A nanobody against an Hpt domain-containing protein from Desulfobulbus sp.

The target is an Hpt domain-containing protein from Desulfobulbus sp., and the binder is a nanobody.

Target sequence: MKGQTYRQTIRDHLASAYLLTEEKIDAVLPAFLDTLLAHMLRLEKNLADNDLEQLAKSGHVLKGALLNLGLHELADMAHAIEQCCATPATVPELPQQVSRLRTEIASFTRQAPRRTKQR

Starting nanobody, numbered sequentially along the chain shown: QVQLQESGGGLEQPGGSLRLSCATSGVTIGESAVGWYRQAPGKQRELVATFAGPDIIVYADFVEGRFTISRDNAKNTVYLQMNGLRPEDTAVYYCHAKVPRKNSNYLEPYWGQGTQVTVSS

Here is the predicted structure of the unmutated complex.
Amino acid sequence: MKGQTYRQTIRDHLASAYLLTEEKIDAVLPAFLDTLLAHMLRLEKNLADNDLEQLAKSGHVLKGALLNLGLHELADMAHAIEQCCATPATVPELPQQVSRLRTEIASFTRQAPRRTKQR
Amino acid sequence: QVQLQESGGGLEQPGGSLRLSCATSGVTIGESAVGWYRQAPGKQRELVATFAGPDIIVYADFVEGRFTISRDNAKNTVYLQMNGLRPEDTAVYYCHAKVPRKNSNYLEPYWGQGTQVTVSS
Repeated sequence: MKGQTYRQTIRDHLASAYLLTEEKIDAVLPAFLDTLLAHMLRLEKNLADNDLEQLAKSGHVLKGALLNLGLHELADMAHAIEQCCATPATVPELPQQVSRLRTEIASFTRQAPRRTKQR
Repeated sequence: QVQLQESGGGLEQPGGSLRLSCATSGVTIGESAVGWYRQAPGKQRELVATFAGPDIIVYADFVEGRFTISRDNAKNTVYLQMNGLRPEDTAVYYCHAKVPRKNSNYLEPYWGQGTQVTVSS
């Protein structure tokens, strides 16, 4: 349900920002979702490695990717992670912040239809 | 601060080729949506080809495989190779970037000044 809302938000954004038809959106959406998931996994790896510099950089990249898809609320979460890396008192909050963001991203990246036509 | 400078436009015959360049500064083009739009007289500005984020290229349907977008991250330059030019490709071609900033939650849009492409028989 929530993942379907995120996917519709992405579709609306790609249509308006790039003036794409539904057919073109269907063609590119899987690549956008795969790339987004790869960025999320890199963020999690940097957290697991305790590498705050790389975590901040991957948070910035993930924020940009989310903004490119029109996912402003999720981009705010990535931004907060980026800012936490620069604020020592908030560093203990990072595992929960990253986990929350992963949950949201997972809700729509595992449901992408592949390049299949409707019946 | 952010600057986009197009070059490579000109006059060509149908079937000819041109290569457009967009030199950028103040942008990490490998991390930004950067690409090409065009506007013909009396028409709305429309997408031609763009990097829609780090790893994804989108082409408008009218390109039909005739144009190829590429980039050189070391030179901060994005290219549009235009082959098989047609009279309907006549337009001003604009470089466009959507740039994420460290201290903001939005993509800042930037446009170049444009380069004229004219295809006439």

Every structure and every outcome described here comes from computation; nothing has been measured at the bench.

The first step makes two edits, S32N in CDR1 and N105R in CDR3. S32 has no lasting contact with the target, while N105 hydrogen-bonds to the target's D76 and H79 and rests against H79. Predicted affinity rises, and both edits are carried forward in the new incumbent. N32 still finds no steady partner, but R105 forms a salt bridge with D76 and keeps its contact with H79. A positive charge facing an acidic residue probably helps, though the two edits were not tested apart.

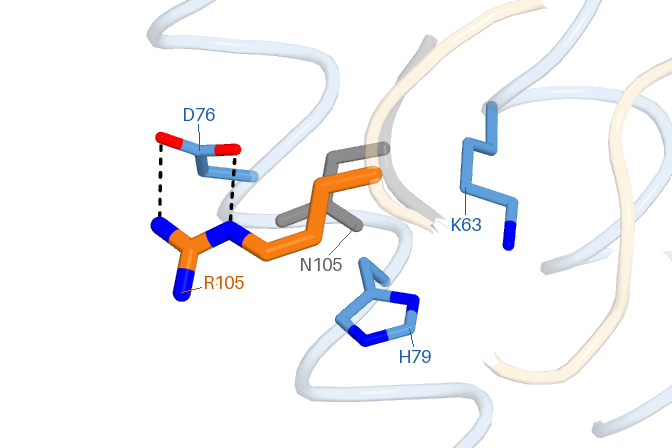
N105R in CDR3, with the old side chain in gray, the new one in orange and the target's K63, D76 and H79 in blue. Only one of the repeated predictions is pictured each time, with dashes for its possible hydrogen bonds; the text counts only contacts that most of the models share.

Step 2 turns to CDR1 with A33G. A33 sits close to the target's Y18 and N68, with only light contact to either. The edit is predicted to diminish binding, so the incumbent stays. G33 has no steady contact with the target. Glycine lacks a side chain, so the likely cost is the loss of even that small touch.

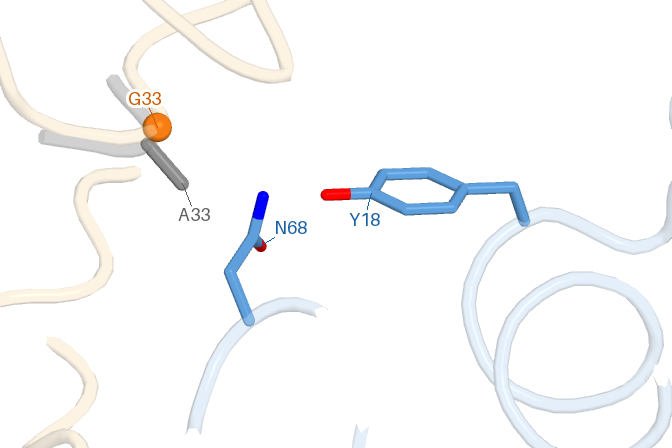
A33G in CDR1, near Y18 and N68 of the target.

Step 3 pairs N103T with L107V, both in CDR3. N103 lightly touches the target's H79 and Q83; L107 lies against L67 and N68. Computed binding goes down sharply, and neither edit is kept. The model does not settle on a trustworthy placement for this variant, so no new contacts can be read from it. Valine is smaller than leucine and may fill the space at L67 less well, but the pair leaves the blame undivided.

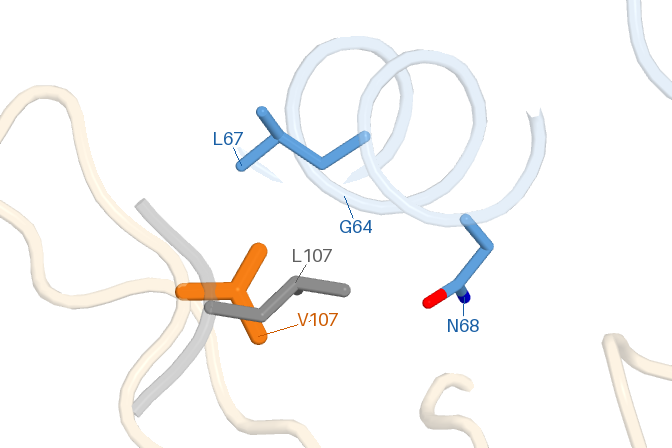
L107V in CDR3, beside G64, L67 and N68 of the target.

Step 4 returns to position 33 with A33N, replacing the same small alanine that lightly touches Y18 and N68. The edit is predicted to be tolerated, with no real change in affinity, and the incumbent is retained. N33 now hydrogen-bonds to both Y18 and N68. The added polar contacts do not show up as a predicted gain, and the contacts alone do not say why.

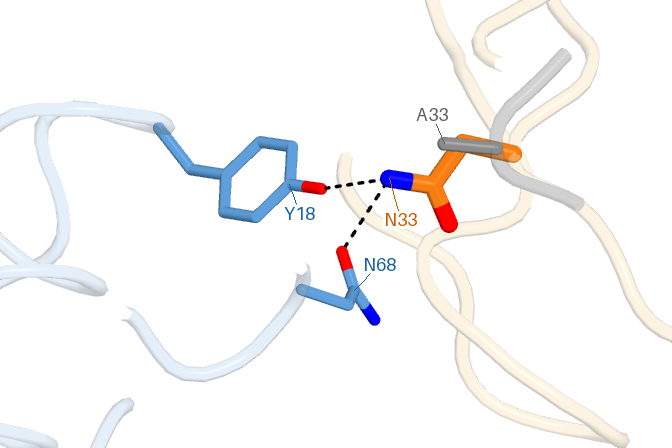
A33N in CDR1, facing Y18 and N68 of the target.

Step 5 is K102P in CDR3. K102 reaches the target through its backbone, which hydrogen-bonds to Q83. Predicted affinity is essentially unchanged, and the edit is not carried forward. P102 gives up that hydrogen bond and rests on H60 instead. One contact may simply offset the other, which would suggest that the lysine side chain matters little here.

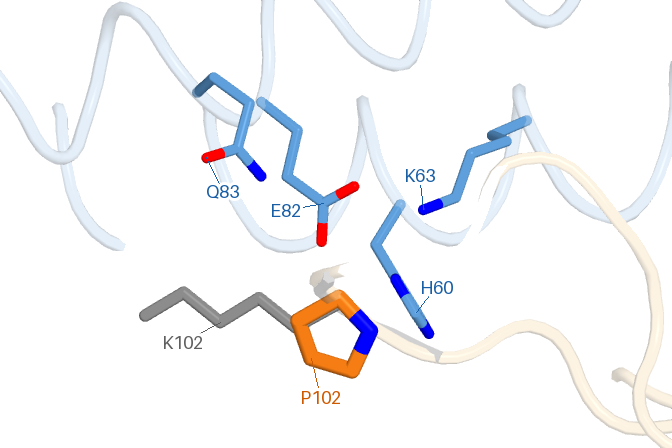
K102P in CDR3, with H60, K63, E82 and Q83 of the target.

Step 6 changes a neighbor in the same loop, P100L. P100 lies against the target's H60 and G64, and its backbone hydrogen-bonds to H60. This edit is predicted to boost binding by a large margin, and L100 joins the incumbent. It keeps the backbone bond and the contact with H60, and now also reaches K63 and L67. Elsewhere V58 gains contact with F32, while P54 loses T35 and the backbone of R101 loses K63. The likely benefit is a longer greasy side chain that can cover L67.

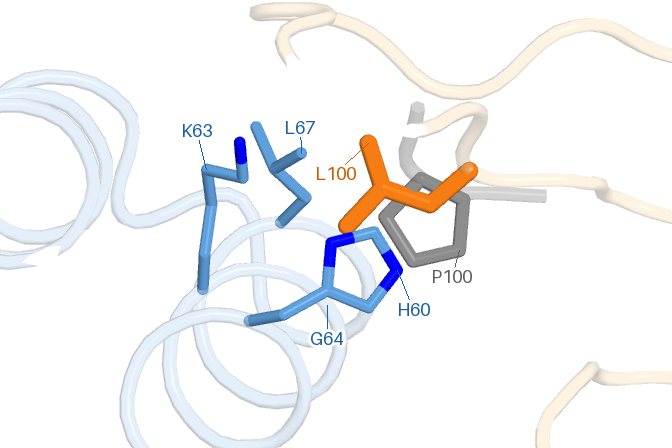
P100L in CDR3, over H60, K63, G64 and L67 of the target.

Step 7 enlarges that side chain with L100W. L100 touches H60, K63 and L67 and holds its backbone hydrogen bond to H60. The edit is predicted to be severely damaging, and the incumbent keeps L100. W100 still lies on H60 and L67 but loses K63 and the backbone bond. Around it, L47 leaves Y18, Y37 moves onto L19, and K98 picks up contacts with A17. Tryptophan is probably too bulky for this spot.

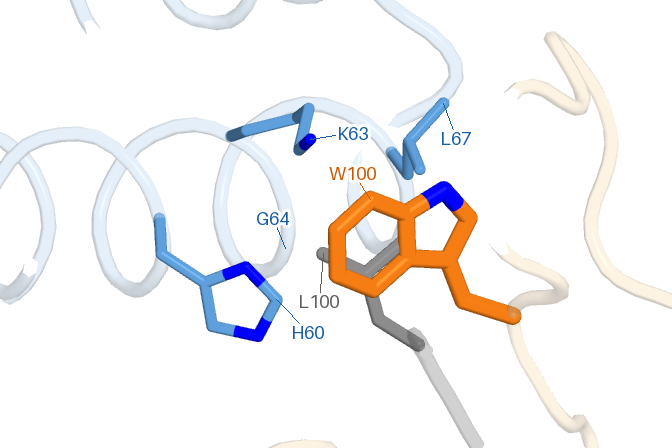
L100W in CDR3, over H60, K63, G64 and L67 of the target.

Step 8 trims the other CDR3 leucine, L107A. L107 rests on L67 and N68 of the target. Predicted affinity falls steeply, and the edit is dropped. A107 keeps only a light touch on L67 and none on N68. New contacts elsewhere, from the backbone of A52 to N68 and from V58 to Y18, do not make up for it. As a single edit, this one points to the size of the greasy side chain at 107 as the probable cause.

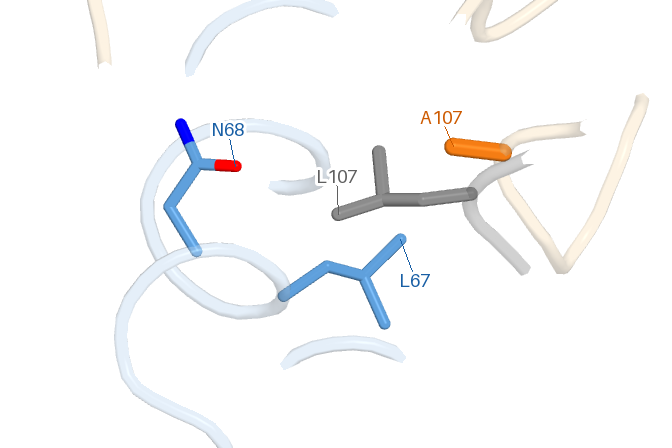
L107A in CDR3, beside L67 and N68 of the target.

Step 9 is Y106F in CDR3, which removes one hydroxyl group. Y106 has only light contact with the target's L67. Computed binding stays level, and the incumbent remains as it was. F106 touches L67 just as lightly, so the hydroxyl is probably not doing much for binding.

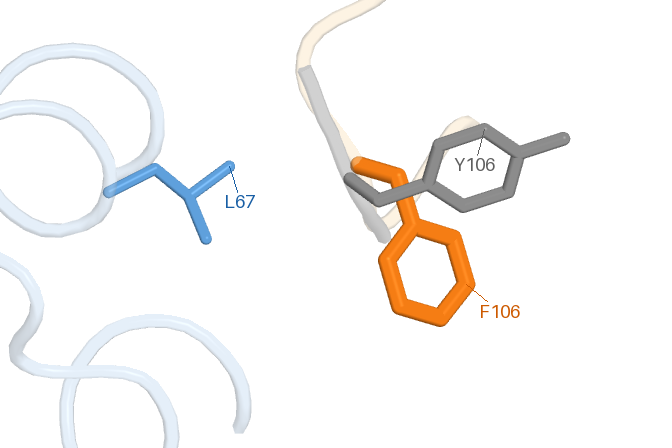
Y106F in CDR3, near L67 of the target.

Step 10 combines L100F and S104T, both in CDR3. L100 covers H60, K63 and L67 and has its backbone bond to H60; S104 uses its backbone to hydrogen-bond to K63. Predicted affinity is far lower, and both edits are set aside. F100 touches H60, K63, G64 and L67 but loses the backbone bond, while T104 keeps its own. The backbones of R101 and K102 also gain bonds to K63. Since contacts are plentiful, they do not explain the drop; a bulky ring at 100 may again be a poor fit, but S104T cannot be cleared.

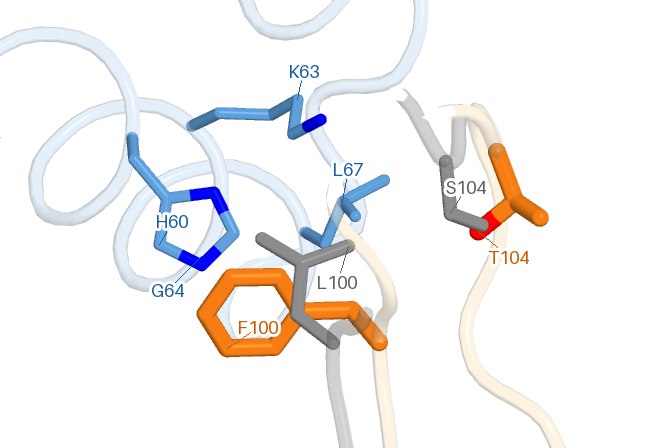
L100F and S104T in CDR3, with H60, K63, G64 and L67 of the target.

Step 11 tests position 104 alone with S104R. S104 contributes its backbone hydrogen bond to K63 of the target. The predicted effect is neutral, and the edit is not adopted. R104 keeps the same backbone bond, and V58 gains contact with Y18. The side chain here probably matters less than the backbone, which both versions present in the same way.

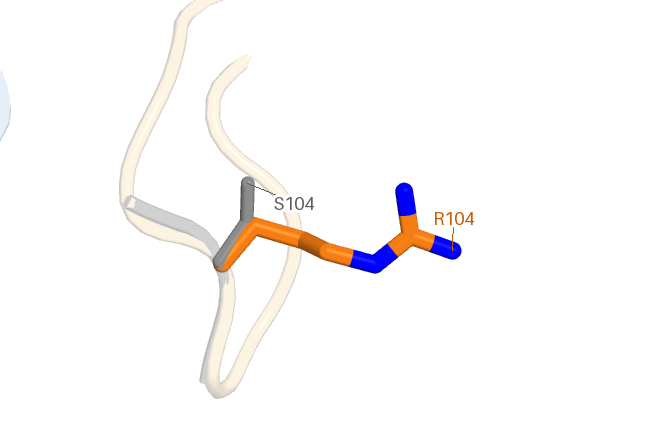
S104R in CDR3, with no target residue close enough to be drawn.

Step 12 makes three CDR3 edits, K98N, Y106E and L107F. K98 lightly touches A17, Y18 and N68 of the target, Y106 lightly touches L67, and L107 rests on L67 and N68. The set is predicted to be damaging, and the incumbent stands. N98 loses its contacts, E106 still grazes L67, and F107 covers G64, L67 and N68. The backbone of A52 also gains a bond to N68. A charged glutamate beside a leucine is a doubtful match, but the three effects cannot be separated.

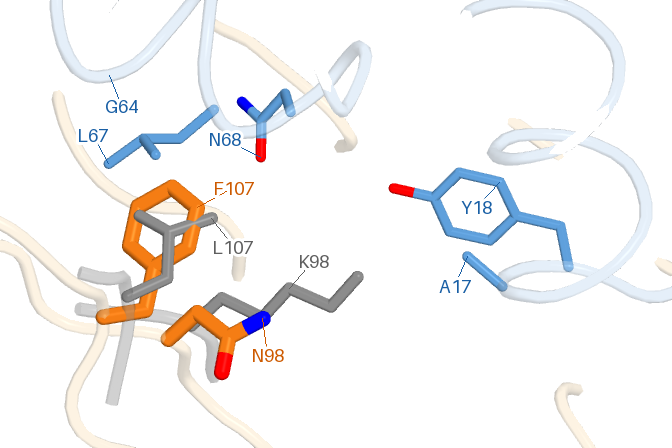
K98N and L107F in CDR3, with A17, Y18, G64, L67 and N68 of the target.

Step 13 tries K102P again, now together with N103G. In this incumbent K102 has light contact with H60, and N103 brushes K63, H79, E82 and Q83 of the target. Predicted affinity holds steady, and neither edit is carried forward. P102 still touches H60 lightly, and G103 keeps K63 and H79 but loses the other two. Contacts this slight probably carry little of the binding.

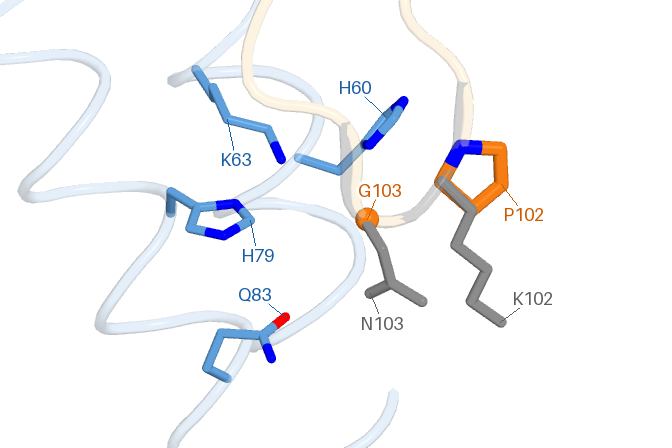
K102P and N103G in CDR3, with H60, K63, H79 and Q83 of the target.

Step 14 makes three edits: A52L and I56W in CDR2, and K102R in CDR3. A52 lies against the target's F32, I56 against F32 and T35, and K102 lightly against H60. Predicted affinity is higher, and all three edits enter the incumbent. L52 now rests on Y18 and N68. W56 spreads over F32, T35, L36, A65 and L69 and hydrogen-bonds to T35, while R102 only grazes K57 and H60. D55 gains T35 and H39, D61 gains T21, and T50 loses Y18. Larger greasy side chains probably suit this mostly nonpolar patch, though the step does not say which edit matters.

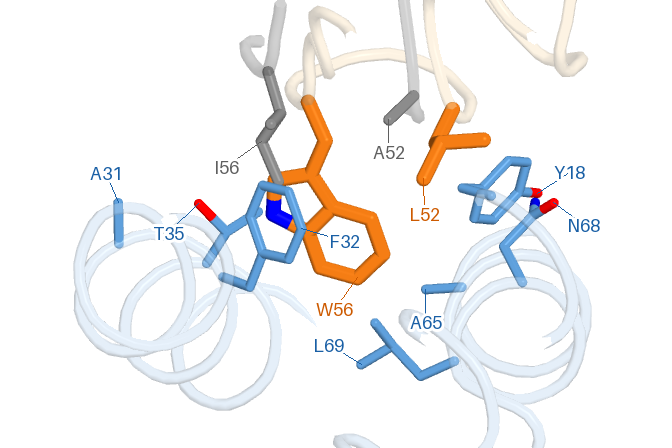
A52L and I56W in CDR2, with Y18, A31, F32, T35, A65, N68 and L69 of the target.

Step 15 isolates one of them by reversing it, W56I. W56 has the broad contacts just described. Computed binding goes down, and the incumbent keeps its tryptophan. I56 reaches only A31 and F32; D55 loses T35 and H39, and L52 trades N68 for F32. With L52 and R102 unchanged, the drop falls on position 56, where the wide aromatic side chain likely covers more of the nonpolar surface.

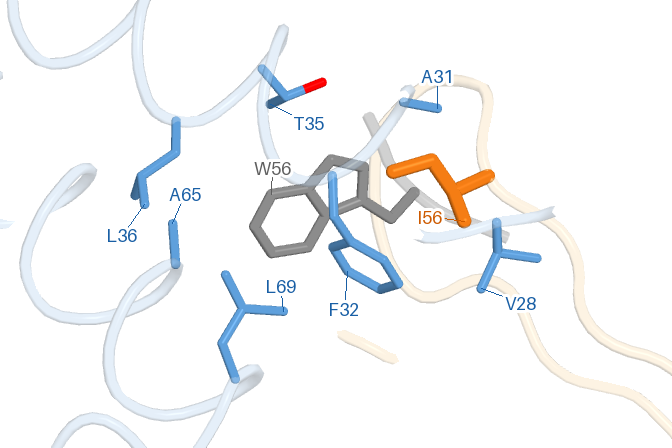
W56I in CDR2, with V28, A31, F32, T35, L36, A65 and L69 of the target.

Step 16 repeats A33N on the current incumbent. A33 now has light contact with N68 of the target alone. This time the edit is predicted to be advantageous, and N33 is carried forward. It hydrogen-bonds to N68, a plausible match of two polar side chains. W56 also gains N68, D55 gains contact with H39, and V58 exchanges F32 for Y18, while K98 loses Y18 and L107 loses N68. Why the same edit was neutral earlier is not clear from the contacts; the changed surroundings may matter.

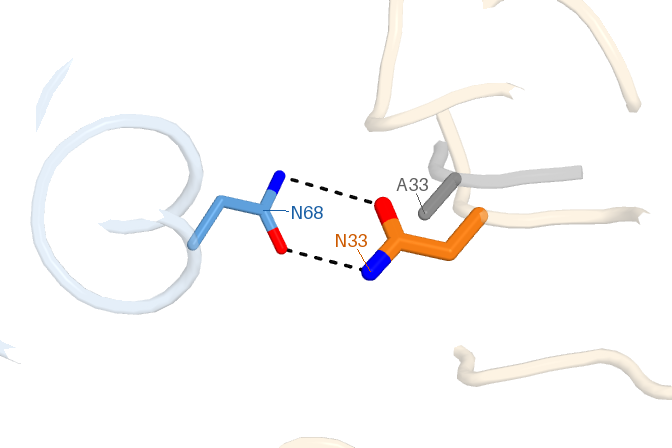
A33N in CDR1, facing N68 of the target.

The overall best is this last incumbent, which carries S32N, A33N, A52L, I56W, P100L, K102R and N105R. Its predicted affinity is far higher than that of the starting nanobody.

Final nanobody: QVQLQESGGGLEQPGGSLRLSCATSGVTIGENNVGWYRQAPGKQRELVATFLGPDWIVYADFVEGRFTISRDNAKNTVYLQMNGLRPEDTAVYYCHAKVLRRNSRYLEPYWGQGTQVTVSS

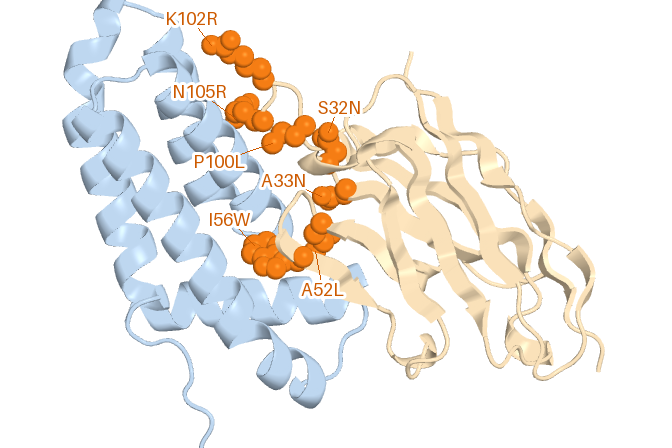
The whole final complex, with the target in pale blue, the binder in pale orange and the side chains that differ from the start as orange spheres.

Taken together, the predictions favor a binder that covers this target's nonpolar helical surface with side chains of the right size. Position 56 wants a broad aromatic, tryptophan, over F32, T35, A65 and L69. Position 100 wants leucine against H60, K63 and L67; proline is predicted to be much weaker, tryptophan fails alone, and phenylalanine was tried only alongside another edit. Position 107 also wants leucine on L67: alanine is predicted to be costly, while valine and phenylalanine appeared only in losing combinations. Leucine at 52 and arginine at 105, which pairs with D76, look favorable but were never tested alone. At 33, asparagine facing N68 is predicted to help in the final setting, and glycine is best avoided. Positions 102 and 104 seem tolerant, perhaps because their backbones make the main contacts, and losing the hydroxyl at 106 costs nothing in the predictions.